Scientist: A phenylalanine on a helix of a bacterial mRNA interferase sits among the aromatic side chains of a designed nanobody.

The interferase is the target: MNAMTIRRWSIYRANLDPVIGSEQGKSRPVLVISEDAINDLLNIVNVIPITTRKPGRRVFPNEVLIPANNFGLASESIILCHQIRTLDKQRLSSLYGAVTDSGKQVEVLDALCFQLGIDRA

The starting nanobody is: QVQLVESGGGLVQAGGSLRLSCAASGSVRSMLYGGWYRQAPGKQREVVATSLDDDYIHYADSVKGRFTISRDNDKNTVDLQMNNLKPEDTADYYCRAFIKLLSGRSVWYWGQGTQVTVSS

What surrounds that phenylalanine?

Colleague: It is F114, numbering sequentially along each chain rather than by an antibody scheme. The target also offers helical D110, a loop carrying R58, F60 and P61, and a tail from G117 to A121. All structures and binding outcomes here are computed predictions, not measurements.

Scientist: In the nanobody's CDR3, R96 hydrogen-bonds to the target's G117 backbone and forms a salt bridge with D119, while F98 rests against target P61 and F114. Is R96→L with F98→R expected to enhance or reduce affinity?

Colleague: It is expected to reduce it greatly. The mutant has no reliable bound structure. Losing a charge pair and putting a charge into a nonpolar patch could both hurt, but their effects can't be separated.

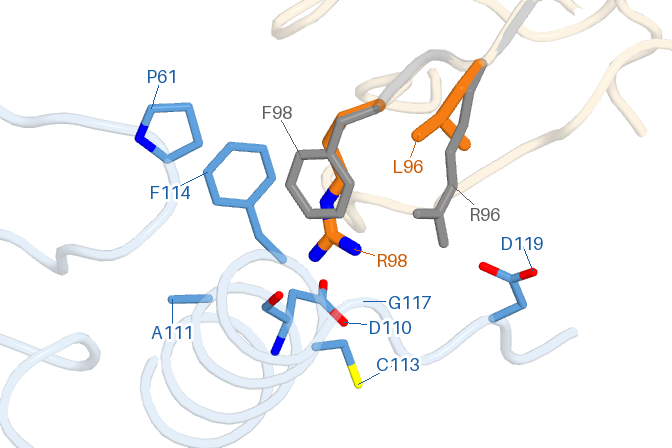
R96→L and F98→R are overlaid on the earlier pose near target P61, F114 and D119, with old side chains gray, new ones orange and target residues blue. The close-ups each come from a single predicted structure, whose polar contacts are dashed; some don't hold up in repeat predictions, and the text doesn't count them.

Scientist: CDR3's W108 lies against target F114 and G117, hydrogen-bonding to the backbone of C113 and F114. Is W108→Y predicted to bind better, worse or the same?

Colleague: It is predicted to bind better, so it becomes the current lead. Tyrosine keeps the packing and the F114 hydrogen bond, though not the one to C113. Elsewhere, binder L32 gains contact with target P61, and binder Y56 loses contact with target R58. The smaller ring may let the nanobody settle differently.

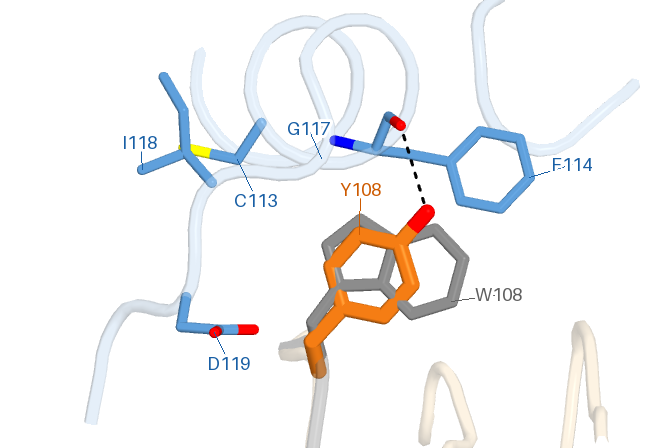
W108→Y is shown beside target C113, F114 and G117.

Scientist: CDR3's S106 touches target D110 and makes a backbone hydrogen bond to it. Is weaker binding expected from S106→A together with Y108→E, which replaces that new ring on target F114?

Colleague: Yes, much weaker binding is predicted, with no dependable placement on the target. Glutamate probably suits a phenyl ring and backbone carbonyls poorly, although the alanine may contribute.

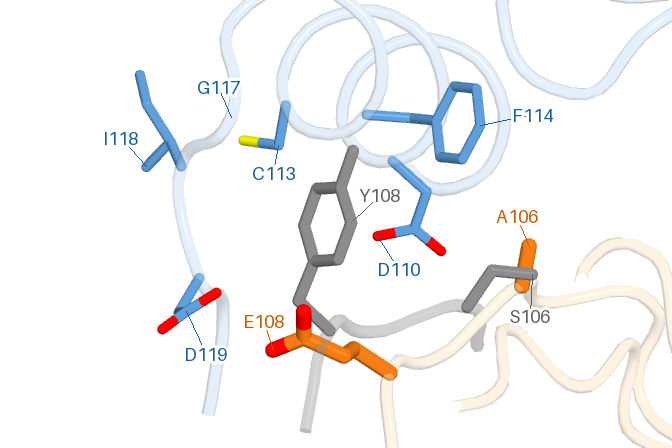
S106→A and Y108→E are shown with target D110, F114 and G117.

Scientist: L32 in CDR1 leans on target P61. How is predicted binding affected by L32→Y?

Colleague: Negatively. Tyrosine still meets P61, so the contacts don't explain the decline. Perhaps leucine fits beside the proline more easily than a larger, more polar ring.

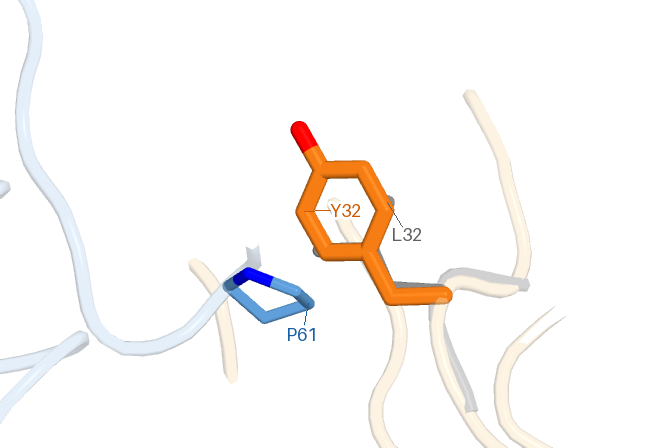
L32→Y is shown next to target P61.

Scientist: CDR1's Y33 contacts target F114, and CDR2's L52 covers target F60 and P61. Is the mutant with Y33→I and L52→E expected to be a poorer binder than the current lead?

Colleague: Yes, it is predicted to be far poorer, and its binding position is uncertain. Removing a ring from F114 and bringing a carboxylate to two nonpolar residues are both plausible causes.

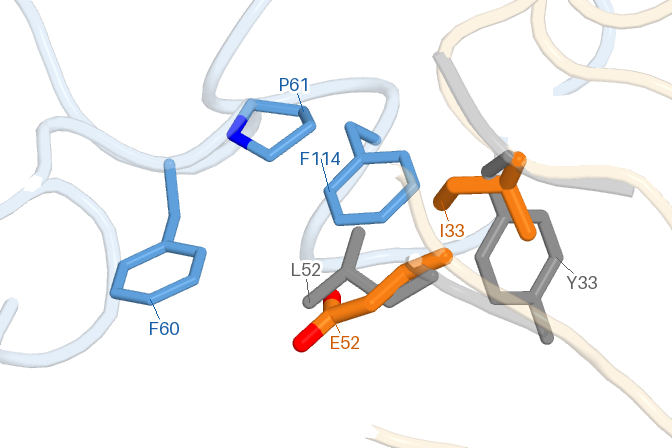
Y33→I and L52→E are overlaid on the earlier pose with target F60, P61 and F114.

Scientist: Return to binder S106, bonded through its backbone to target D110. Estimate whether S106→E improves, impairs or maintains binding.

Colleague: It is predicted to impair it. The hydrogen bond and packing both survive. A longer side chain may be awkward here, and this one also brings negative charge toward an aspartate.

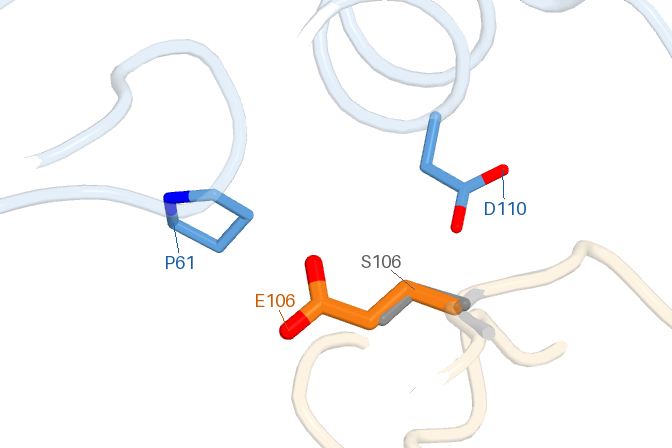
S106→E is shown with target P61 and D110.

Scientist: CDR2's Y56 rests on target F60, while CDR3's V107 only grazes target R120. Is Y56→I with V107→E expected to enhance or reduce affinity?

Colleague: It is expected to enhance it, and both substitutions join the current lead. Isoleucine still lies against F60, so that contact needs no ring. Glutamate might complement R120 at a distance, but it makes only marginal contact and no salt bridge. Either substitution could supply the gain.

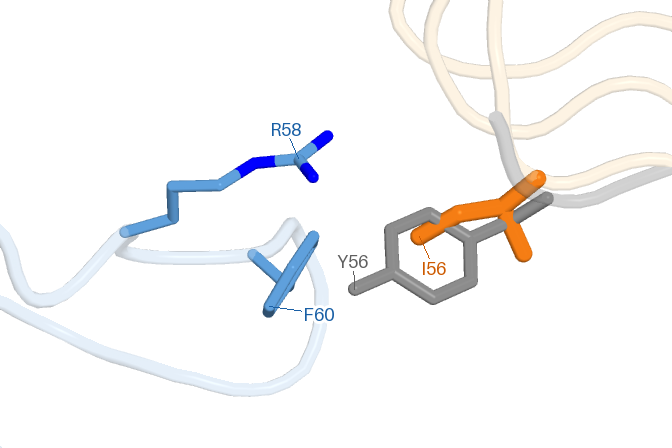
Y56→I is shown beside target R58 and F60.

Scientist: Binder L32 meets target P61. CDR3's R105 touches target V106 and forms a salt bridge with D110, though it is near the target's similarly charged R120. Is L32→S with R105→G predicted to be better, worse or the same?

Colleague: Far worse. Serine hardly reaches P61, and glycine only brushes V106 and D110. The lost packing and salt bridge together probably outweigh any relief from charge repulsion.

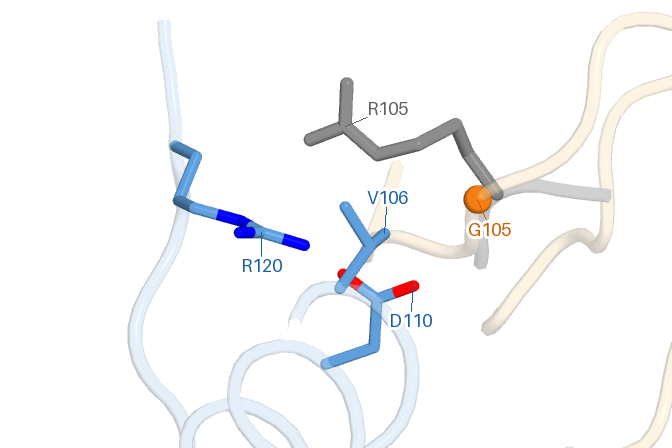
R105→G is shown with target V106, D110 and R120.

Scientist: Binder F98 and Y108 both press on target F114, and also reach P61 and G117, respectively. Is weaker binding expected from F98→L with Y108→Q?

Colleague: Yes, far weaker binding is predicted, and no convincing complex emerges. Leucine remains hydrophobic and glutamine can hydrogen-bond, which suggests that the broad, flat surface of one or both rings matters.

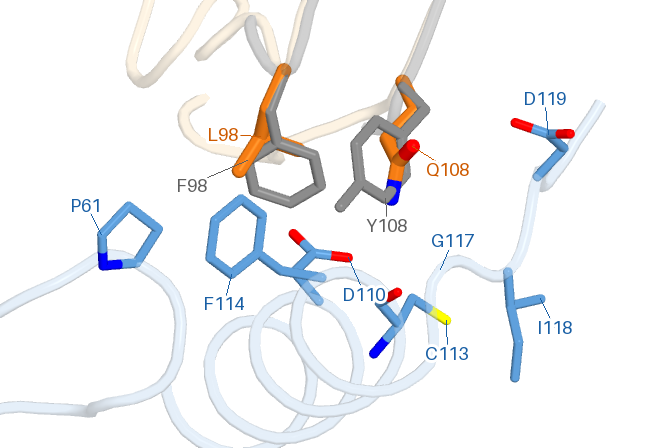
F98→L and Y108→Q are overlaid on the earlier pose near target P61, F114 and G117.

Scientist: Binder Y33 sits against target F114, and CDR3's G104 skims target D110. How is predicted binding affected by Y33→W with G104→N?

Colleague: Positively, and both are carried forward in the current lead. Tryptophan stays on F114, while asparagine remains at the fringe of D110. The broader indole may cover the phenylalanine better, or replacing glycine may steady the loop; this pair doesn't distinguish the two.

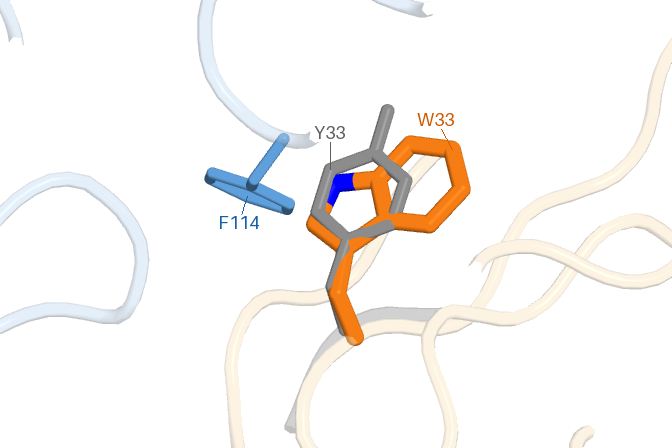
Y33→W is shown against target F114.

Scientist: Binder Y108 still covers target F114 and G117 and bonds to the F114 backbone. Is the Y108→R mutant expected to be a poorer binder than the current lead?

Colleague: Yes, far poorer in the prediction, with no trustworthy docking arrangement. This time the effect belongs to position 108 alone. Arginine can donate hydrogen bonds, but its flexible, charged chain probably can't reproduce the packing of tyrosine or tryptophan.

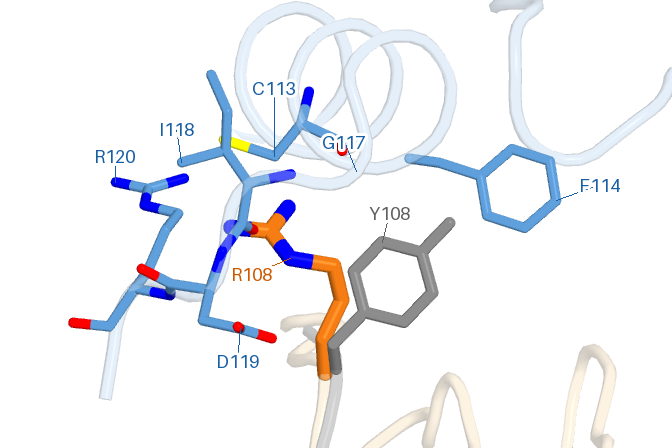
Y108→R is overlaid on the earlier pose near target F114, G117 and R120.

Scientist: Binder S106 keeps its contact and backbone bond with target D110. Estimate whether S106→L improves, impairs or maintains binding.

Colleague: It is expected to impair it severely. Both interactions persist, so they offer no explanation. Since neutral leucine and acidic glutamate both fall short of serine, bulk seems a likelier shared problem than charge.

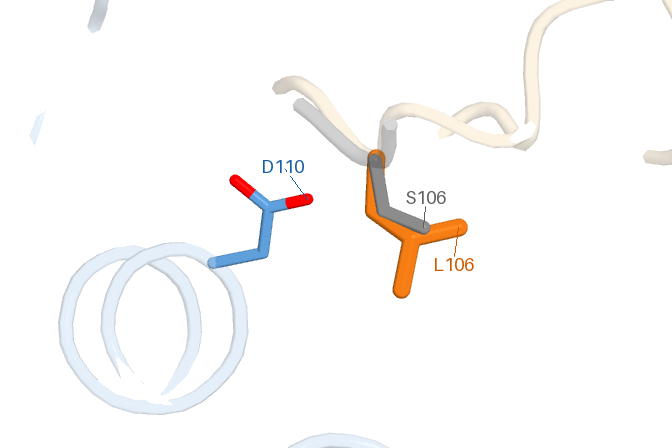
S106→L is shown beside target D110.

Scientist: Binder W33 lies on target F114, and N104 has only a glancing contact with target D110. Is W33→F with N104→G expected to enhance or reduce affinity?

Colleague: It is expected to reduce it. Phenylalanine still meets F114, and glycine still skims D110. That fits a preference for the larger ring, but positions 33 and 104 again change together, so asparagine may matter too.

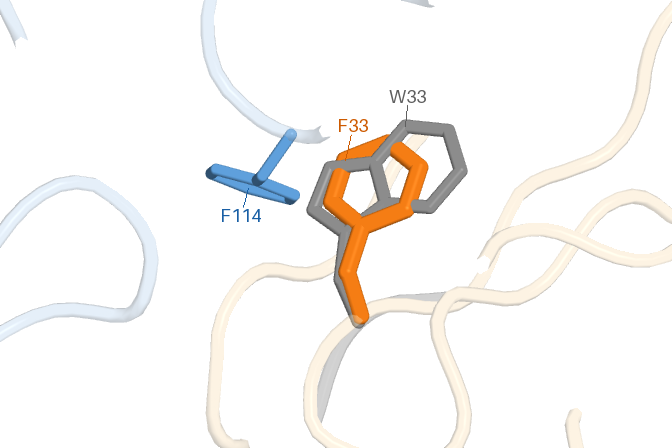
W33→F is shown against target F114.

Scientist: CDR1's S30 has no consistent target contact, and binder E107 just brushes target R120 and A121. Is S30→G with E107→P predicted to be better, worse or the same?

Colleague: Far worse. Glycine makes no lasting contact and proline still grazes R120, so the contacts explain little. Proline might distort the backbone between binder S106 and Y108, although the lost charge or a looser CDR1 could also count.

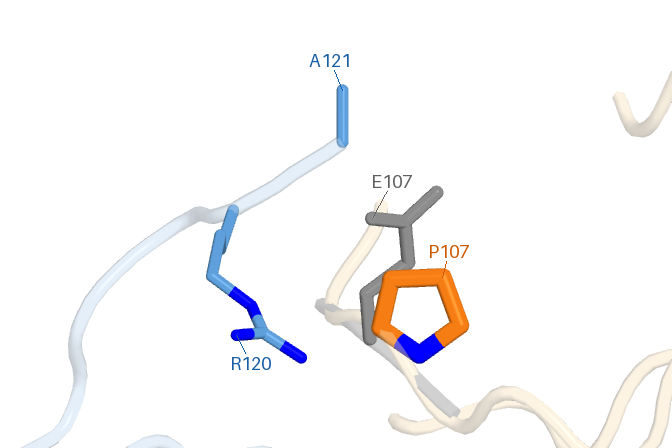
E107→P is shown with target R120 and A121.

Scientist: Take binder W33 by itself, in its place against target F114. Is the W33→E mutant expected to be a poorer binder than the current lead?

Colleague: Yes, it is predicted to be much poorer, and it can't be placed with confidence. A carboxylate is probably a poor partner for the phenyl ring. Tyrosine, tryptophan and phenylalanine all preserve this contact, which points to an aromatic preference.

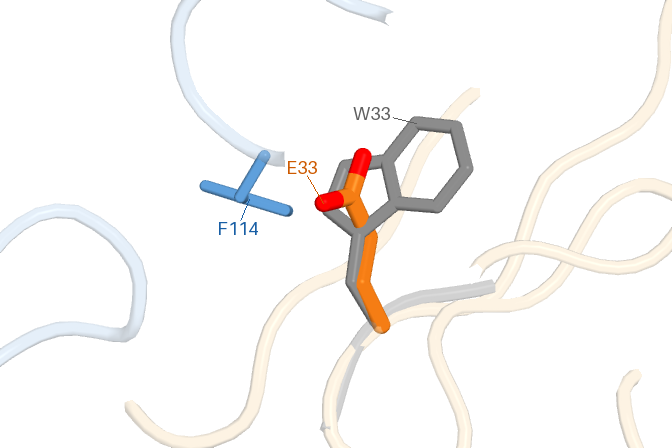
W33→E is overlaid on the earlier pose beside target F114.

Scientist: CDR3's L101 makes no persistent contact with the target. How is predicted binding affected by L101→T?

Colleague: It isn't, really. Threonine doesn't engage the target either, which probably explains the tolerance. The current lead keeps its leucine.

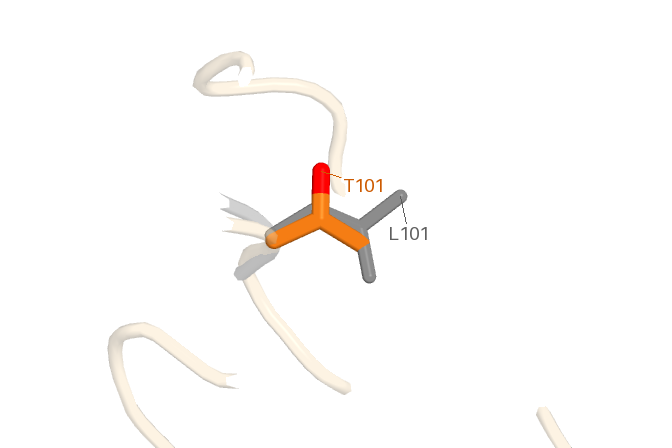
L101→T is shown with no target residue close enough to draw.

Scientist: Which design comes out best overall?

Colleague: The one carrying Y33→W, Y56→I, G104→N, V107→E and W108→Y. It is predicted to bind far better than the starting nanobody, and its interface is modelled with confidence.

Its sequence is: QVQLVESGGGLVQAGGSLRLSCAASGSVRSMLWGGWYRQAPGKQREVVATSLDDDIIHYADSVKGRFTISRDNDKNTVDLQMNNLKPEDTADYYCRAFIKLLSNRSEYYWGQGTQVTVSS

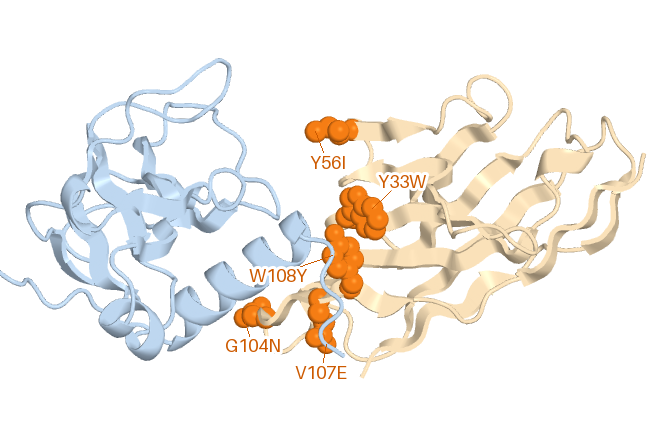
The whole final complex is shown with the target pale blue, the binder pale orange and side chains that differ from the start as orange spheres.

Scientist: What does this target want from a binder?

Colleague: The predictions favor aromatic rings around target F114, supplied by binder W33, F98 and Y108. At 108, tyrosine combines packing with a hydrogen bond to the target backbone and does better than tryptophan. For target F60 and P61, they favor nonpolar partners, here binder L32, L52 and I56.

Polar contacts complete the modelled interface. Binder R96 and R105 pair with target D119 and D110, respectively, though neither arginine is changed alone. Binder D53 and D55 pair with target R58, and framework W110 hydrogen-bonds to target D119, but no mutant probes those three. At binder 106, whose backbone bonds to target D110, small serine is favored.

The predictions argue against charge at binder 33 or 108, bulk at 106 and tyrosine at 32. With less certainty, because the substitutions come in pairs, they also disfavor charge at 52 or 98, proline at 107 and removal of either salt-bridging arginine.